The target is an SseB protein N-terminal domain-containing protein from Frankiaceae, and the sequence studied may represent just one domain of it. The binding site is a surface of largely hydrophobic strands, bordered by loops and a helix. The binder is a 116-residue nanobody, numbered sequentially along its chain rather than by an antibody convention. All structures and outcomes here are model predictions, with no experimental measurement behind them.

Target sequence: MERELLTPSGQGDRGDADETLRAALVSRDEPAVAAALAGARVFVAIEARLVETDGDTGAEKTSEMVLVTLRVPSGATAIPAFSSVEALARWRRAARPVPVPGRLLGAEAVRAGHRAIVLDIAGPVMATIDGDLLRQLAAA

Starting nanobody: EVQLQASGGGLVQAGGSLRLSCAASRSLSGVLGMGWYRQAPGKQRELVASIFIDGYEYYPDSVKGRFAISRDNAENTVYLQMNSLKPEDTAVYYCNTLTFSNRRFWGQGTQVTVSS

Predicted structure:
Amino acid sequence: MERELLTPSGQGDRGDADETLRAALVSRDEPAVAAALAGARVFVAIEARLVETDGDTGAEKTSEMVLVTLRVPSGATAIPAFSSVEALARWRRAARPVPVPGRLLGAEAVRAGHRAIVLDIAGPVMATIDGDLLRQLAAA
Amino acid sequence: EVQLQASGGGLVQAGGSLRLSCAASRSLSGVLGMGWYRQAPGKQRELVASIFIDGYEYYPDSVKGRFAISRDNAENTVYLQMNSLKPEDTAVYYCNTLTFSNRRFWGQGTQVTVSS
């Protein structure tokens, strides 16, 4: 059953921010951030969540790994994403960073019905990619 | 929706090994991760292995070092190699996917029975 093994992505990746994306974030120009994101590797946050018992009183709890998402006041959802492992750790140290291409994140955010990507929510410079910018990223 | 089919279960003696397979009905591109769960009679379903889009693997302590997850993108298949099996590993094993919407897509289960 061992035919071809794919090399895991991110091997040798130190978790540092993409330099073009970092520069765009510092500029505080959200269109520039979205353009840089299309060519960047960013991180999403994965956490373990305990599955609560429905009617079972069993002593065992189970957990599953889930994507951390945000709910905005309108009831819509967004994906928090991070330019670096450090940026994620600043927000939720216990969350596991998973590297994803920014282009994939954009396409999948739209497919899954999220209204926004919130990049680096814990700073130092936060950007929100929504509306037309999100659609442009998803189409890149 | 991805259709999943788990197979490879069976009866094995303690200390033995089994390899489970989970075939997807279409490409797994765009899923954030894939995983194996198990459920013993009277117990809740529990995670036993995950592999994420970047190849990162996660195992709970109960199986760490004994179970290994892998994927073959050309075959759209995920595997679970189970070694050093114990009677406590007896369960129905399920596979699933994790998407960016946090919806899990469950595979059909395959029974693993480990006799002492």
């Amino acid at each position: 059953m061992e035919r071809e093994l794919l090399t895991p992505s991110g091997q040798g990746d130190r978790g540092d921010a993409d330099e073009t994306l970092r520069a765009a974030l510092v500029s505080r120009d959200e269109p520039a951030v979205a353009a840089a994101l299309a060519g960047a590797r960013v991180f999403v946050a994965i956490e373990a969540r305990l599955v609560e018992t429905d009617g079972d009183t069993g002593a065992e709890k189970t957990s599953e790994m889930v994507l951390v998402t945000l709910r905005v006041p309108s009831g819509a959802t967004a994906i928090p994403a991070f330019s670096s492992v450090e940026a994620l750790a600043r927000w939720r140290r216990a969350a596991r960073p998973v590297p994803v291409p920014g282009r994939l994140l954009g396409a999948e955010a739209v497919r899954a019905g999220h209204r926004a990507i919130v990049l680096d929510i814990a700073g130092p410079v936060m950007a929100t990619i929504d509306g037309d910018l999100l659609r442009q990223l998803a189409a890149a | 929706e991805v259709q999943l089919q788990a197979s490879g279960g069976g009866l094995v003696q303690a200390g033995g090994s089994l390899r489970l397979s989970c075939a997807a009905s279409r490409s797994l591109s765009g899923v954030l991760g894939m995983g194996w769960y198990r459920q013993a009679p009277g117990k809740q379903r529990e995670l036993v292995a995950s592999i994420f889009i970047d190849g990162y693997e996660y195992y709970p302590d109960s199986v760490k070092g004994r179970f290994a997850i892998s994927r073959d993108n050309a075959e759209n298949t995920v595997y679970l190699q189970m070694n050093s099996l114990k009677p406590e590993d007896t369960a129905v094993y399920y596979c699933n996917t994790l998407t960016f919407s946090n919806r899990r897509f469950w595979g059909q289960g395959t029974q693993v029975t480990v006799s002492s």

Each candidate is made from, and compared with, the best design so far, called the parent. Edited residues always belong to the binder.

## Ser50Arg, Phe100Ile and Arg104Lys

In CDR3, Phe100 rests against target Leu67, Leu105 and Glu108, with a backbone hydrogen bond to His114, while Arg104 bonds to the backbone of target Met65. Ser50, in CDR2, has no stable contact. The three edits are strongly disfavored by the calculation, which finds no reliable binding position. Shrinking the aromatic side chain may be costly, but the edits cannot be judged separately.

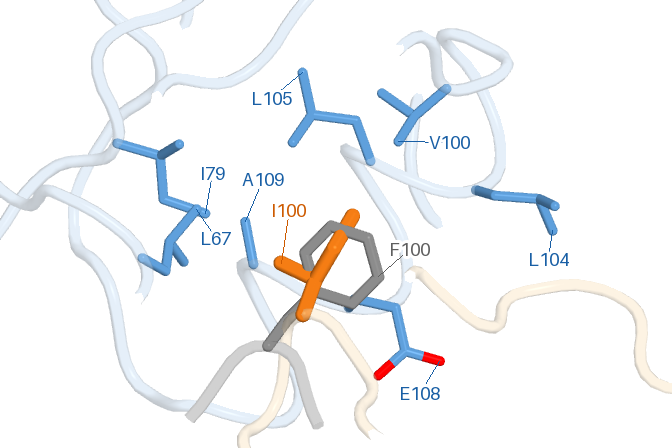
Phe100Ile near target Leu67, Leu105 and Glu108, with the old side chain gray, the new one orange and target residues blue. Here and below, any dashes link polar atoms that lie close in one sampled model; the description keeps to bonds found in a majority of the models.

## Leu32Thr

Leu32, in CDR1, lies against target Leu67. Replacing it with threonine is expected to hurt greatly. Thr32 still reaches Leu67, though binder Gln44 loses its packing with target Thr53. A shorter side chain bearing a hydroxyl probably suits this hydrophobic patch poorly.

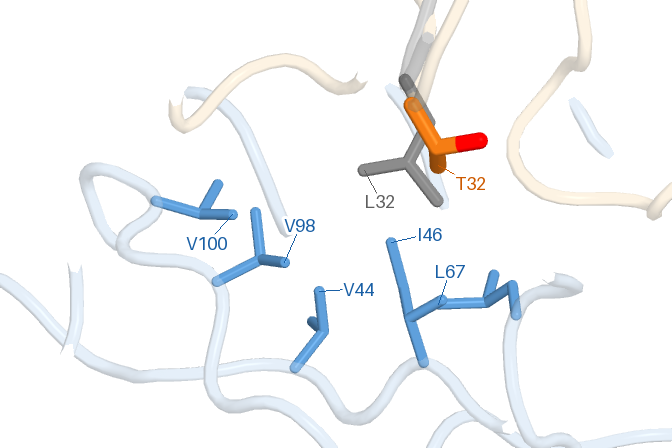
Leu32Thr beside target Val44, Ile46 and Leu67.

## Phe52Tyr, Gly55Arg, Tyr58Met and Phe100Met

Phe52, in CDR2, contacts target Met65, and Phe100 lies between target Leu67 and the helix. Gly55 and Tyr58 have no lasting partners. By the model, this candidate is less likely to bind. Met100 keeps the phenylalanine's contacts, Tyr52 trades Met65 for target Val98, Met58 meets target Met65 and Arg96, and Arg55 stays free. Binder Ile53 gains target Leu104, while binder Gln44 loses its packing with Thr53. These exchanges do not clearly explain the decline.

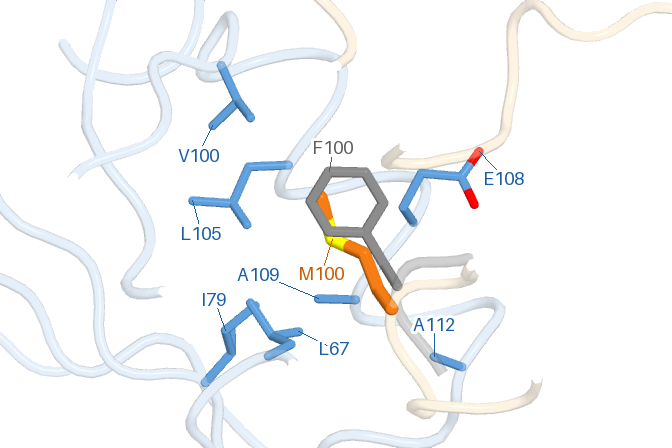
Phe100Met among target Leu67, Leu105 and Glu108.

## Leu32Ile, Phe52Tyr, Leu98Arg and Ser101Leu

Leu32 and Phe52 touch target Leu67 and Met65, respectively. In CDR3, Leu98 grazes the target strand from Met65 to Leu67, and Ser101 sits against target Ala112. The calculation heavily disfavors the combination and cannot place the binder with confidence. Burying arginine's charge beside a hydrophobic strand is one plausible cause among the four edits.

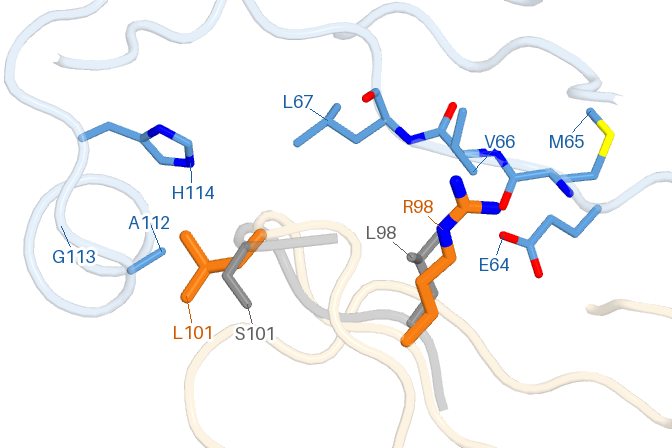
Ser101Leu and Leu98Arg, laid onto the parent's pose, near target Met65, Val66, Leu67 and Ala112.

## Asp54Gln, Ser101Leu, Asn102Ile and Arg104Met

Asp54, in CDR2, touches target Pro99, and Ser101 touches target Ala112. Asn102 and Arg104 hydrogen-bond to the target backbone at Leu67 and Met65. This candidate is far less likely to bind, by the model, and no dependable complex emerges. Neither isoleucine nor methionine can make those side-chain hydrogen bonds, which may contribute.

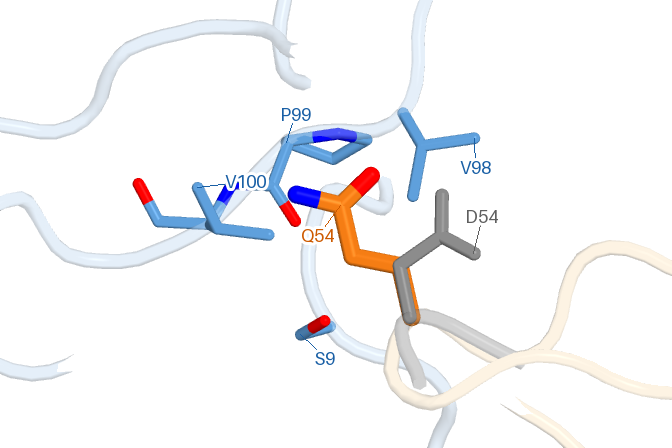
Asp54Gln, laid onto the parent's pose, near target Ser9 and Pro99.

## Arg104Gly

This edit removes the side chain that bonds to the backbone of target Met65. It is favored by the calculation, and the candidate becomes the parent. Gly104 has no stable contact and binder Ser101 loses its packing with Ala112, but the framework gains ground. Binder Tyr37 meets target Ser63, binder Glu46 forms a salt bridge with target Lys61, and binder Leu47 pairs backbones with target Thr62. Removing a long side chain may let the framework settle against this stretch.

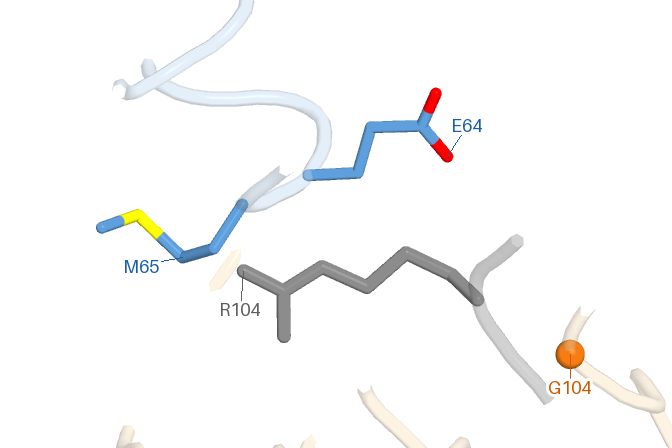
Arg104Gly beside target Glu64 and Met65.

## Ile53His

Ile53, in CDR2, only brushes target Val98, Pro99 and Leu104. Histidine here is expected to hurt, so the parent stays. His53 is similarly loose against target Val98, Pro99 and Pro101, and the framework salt bridge to Lys61 disappears. In this setting the more polar ring seems to find no close fit.

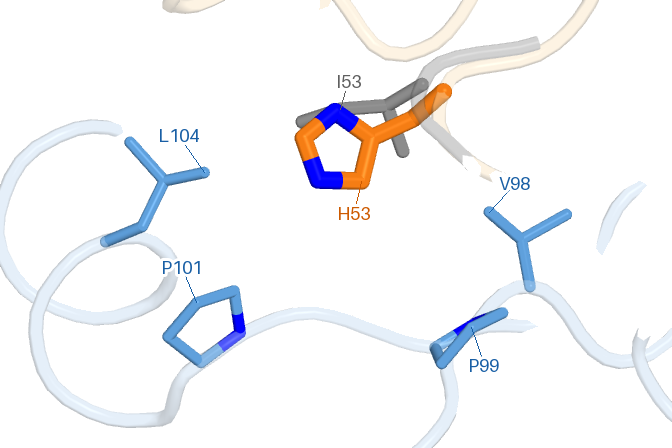
Ile53His near target Val98, Pro99, Pro101 and Leu104.

## Asp54Tyr, Tyr58Phe and Leu98Ala

In the parent, Asp54 bonds to target Ser9 and touches Pro99, Tyr58 has no steady partner, and Leu98 nestles against target Ile46, Met65 and Val66. The set is strongly disfavored by the calculation, leaving the binding position uncertain. Alanine could leave a hydrophobic cavity, or tyrosine could crowd the Ser9 loop.

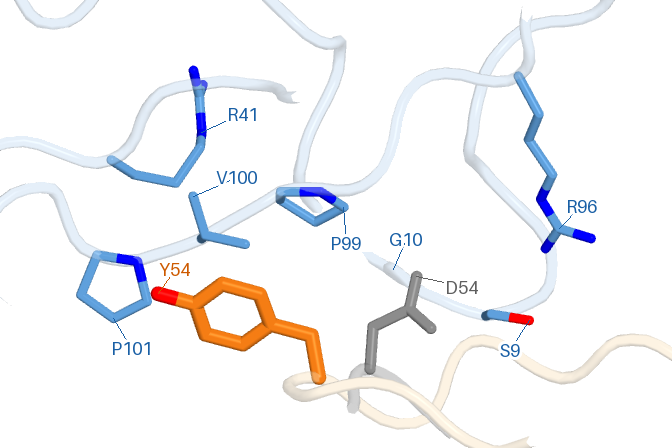
Asp54Tyr near target Ser9, Gly10 and Pro99.

## Gly30Asp, Tyr56Ser, Ser101Asn and Asn102Gly

Gly30 lightly touches target Leu104 and Glu108, as Ser101 does target Ala112 and His114. Tyr56 leans on target Arg96, and Asn102 contacts target Val66 and Leu67, bonding to the latter's backbone. Together the edits are expected to hurt severely. The model offers no trustworthy complex. Possible causes include losing the asparagine's bond and placing an acid near Glu108.

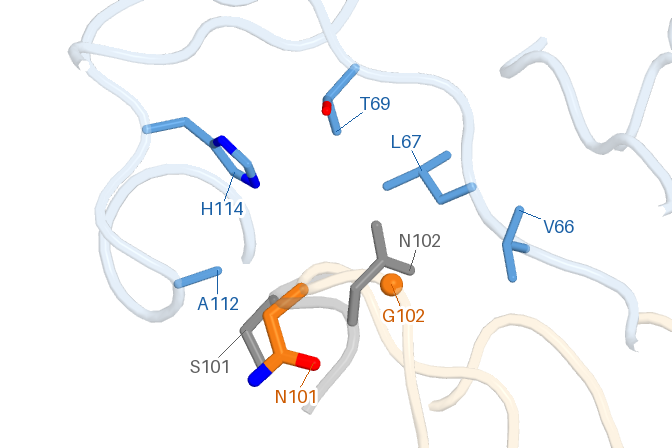
Asn102Gly and Ser101Asn near target Val66, Leu67, Ala112 and His114.

## Glu57Thr

Glu57, in CDR2, makes no persistent contact with the target. The calculation is essentially indifferent to this edit, and the parent is retained. Thr57 is also unengaged, which may explain the result, although binder Glu46 and Asp54 lose their bonds to target Lys61 and Ser9.

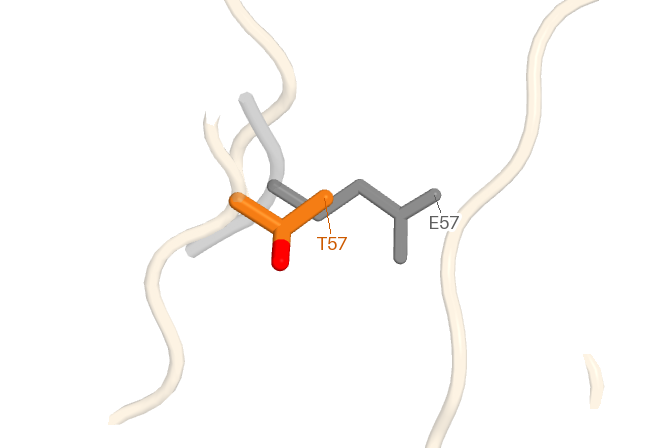
Glu57Thr, with no target residue close enough to be drawn.

## Ile53His, Asp54Gly, Tyr56Val and Glu57Thr

All four edits fall in CDR2. Ile53 skims target Val98, Pro99 and Leu104, Asp54 engages target Ser9 and Pro99, Tyr56 touches target Arg96, and Glu57 is free. The candidate is more likely to bind, by the model, and all four edits pass into the new parent.

The binder shifts on the target. His53 now lies against target Val100 and Leu104, Val56 meets target Arg96 and Pro99, and the backbone of Thr57 bonds to Arg96, while Gly54 makes only glancing contacts. Binder Leu32 and Phe52 gain target Ile46, and binder Tyr58 gains target Met65, but the framework contacts with target residues 61 to 63 are lost. Neither Ile53His nor Glu57Thr helps alone, so the smaller residues at 54 and 56 may allow the whole loop to reseat.

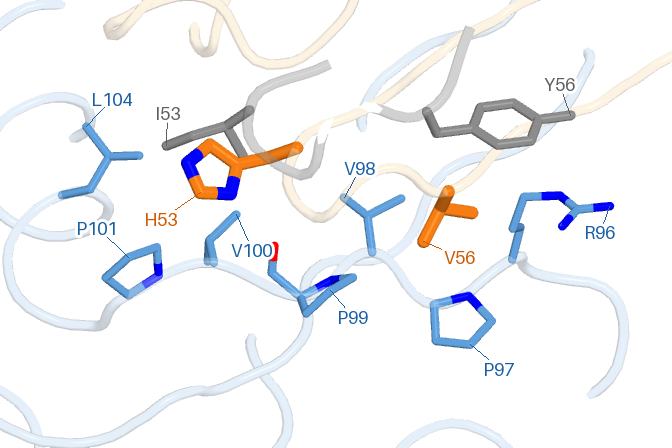
Ile53His and Tyr56Val near target Arg96, Pro99, Val100 and Leu104.

## Leu32Phe, Gly55Ala and Gly104Arg

Leu32 now contacts target Val44, Ile46 and Leu67, Gly55 grazes target Thr7, and Gly104 has no partner. These edits are expected to help, and they are carried forward.

Phe32 keeps the leucine's contacts and adds target Val98, plausibly filling the hydrophobic patch more completely. Ala55 brushes target Ser9 and Gln11. The restored Arg104 regains its bond to the Met65 backbone and forms a salt bridge with target Glu64, to which binder Tyr37 now hydrogen-bonds. Other packing contacts are exchanged nearby. Since removing this arginine was favored earlier, its value may depend on how the binder sits, though no single edit can be credited.

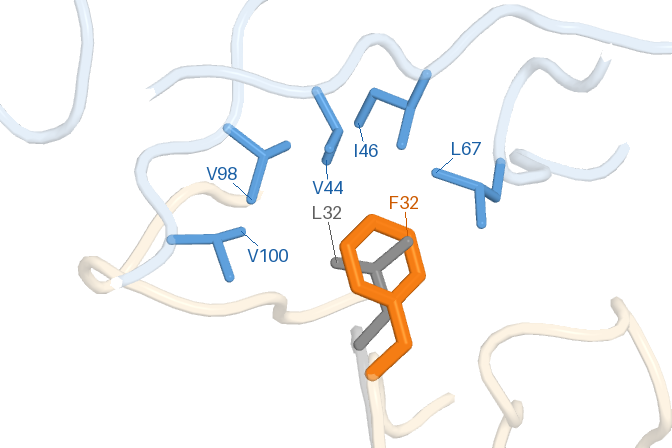
Leu32Phe among target Val44, Ile46, Leu67 and Val98.

## Asn102Leu

Asn102 both touches target Leu67 and hydrogen-bonds to its backbone. With leucine here, the model finds binding much less likely. Leu102 keeps the packing but loses the bond. As the two side chains are similar in size, the amide probably matters, a reading consistent with the earlier candidates carrying isoleucine or glycine here.

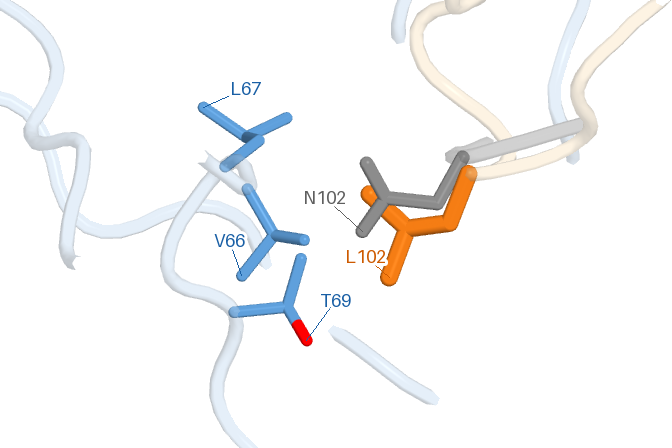
Asn102Leu beside target Val66, Leu67 and Thr69.

## Ala55Ser, Tyr58Met and Arg104Met

Ala55 lies loosely by target Ser9 and Gln11, Tyr58 rests on target Met65, and Arg104 bonds to target Glu64 and the Met65 backbone. The calculation disfavors this candidate. Ser55 still brushes Ser9 and Met58 keeps Met65, but Met104 merely lies against Glu64, and binder Tyr37 loses its hydrogen bond. Dismantling the polar contacts around Glu64 is a likely, though not isolated, cause.

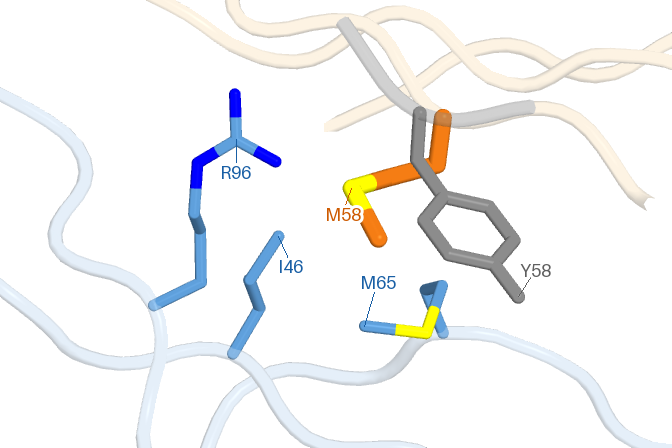
Tyr58Met near target Ile46, Met65 and Arg96.

## Ser50Phe, Phe52Tyr and Ser101Arg

Ser50 scarcely reaches target Met65, Phe52 fits against target Ile46, Met65 and Val98, and Ser101 touches target Ala112. The combination is expected to hurt. Phe50 finds no stable partner, and Tyr52 loses Val98 while bonding to the Met65 backbone. Arg101 and binder His53 add hydrogen bonds to the target backbone at Ala112 and Pro99. These new bonds may fail to offset poorer hydrophobic packing, but the contacts do not settle the cause.

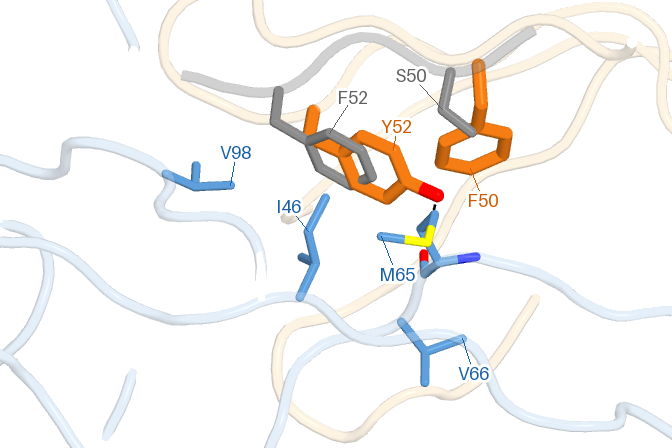
Phe52Tyr and Ser50Phe near target Ile46, Met65 and Val98.

## The best design and what the target favors

The best design carries Leu32Phe, Ile53His, Asp54Gly, Gly55Ala, Tyr56Val and Glu57Thr, with Arg104 back as at the start. It is strongly favored over the starting nanobody by the calculation, and its interface is predicted with confidence.

Final nanobody: EVQLQASGGGLVQAGGSLRLSCAASRSLSGVFGMGWYRQAPGKQRELVASIFHGAVTYYPDSVKGRFAISRDNAENTVYLQMNSLKPEDTAVYYCNTLTFSNRRFWGQGTQVTVSS

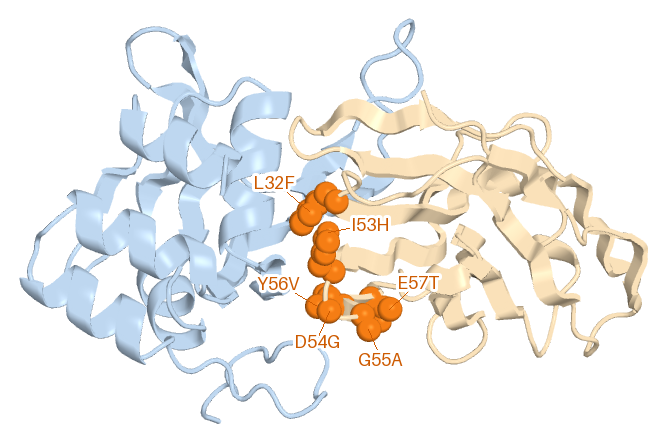
The whole final complex, with the target pale blue, the binder pale orange and side chains that differ from the start as orange spheres.

The predictions favor a hydrophobic center with well-placed polar bonds at its edges. Binder Phe32 and Phe52 cover the patch formed by target Val44, Ile46, Met65, Leu67 and Val98, supported by binder Tyr58. Binder Phe100 spans target Leu67 and the helix at Leu105 and Glu108. In CDR2, small residues at 54 to 56 are favored as a set with His53 and Thr57, allowing backbone bonds to target Ser9 and Arg96.

The clearest polar preference is asparagine at binder position 102, bonding to the backbone of target Leu67. In the final arrangement, binder Arg104 and Tyr37 suit target Glu64, and binder Gln44 bonds to target Thr53 and Glu60.

The predictions argue most directly against a small polar residue at binder position 32 and a hydrophobic replacement at 102. Tyrosine at 52 and replacements at 50, 98, 100 or 101 appear only in disfavored combinations, so they warrant caution, though their individual effects remain unresolved.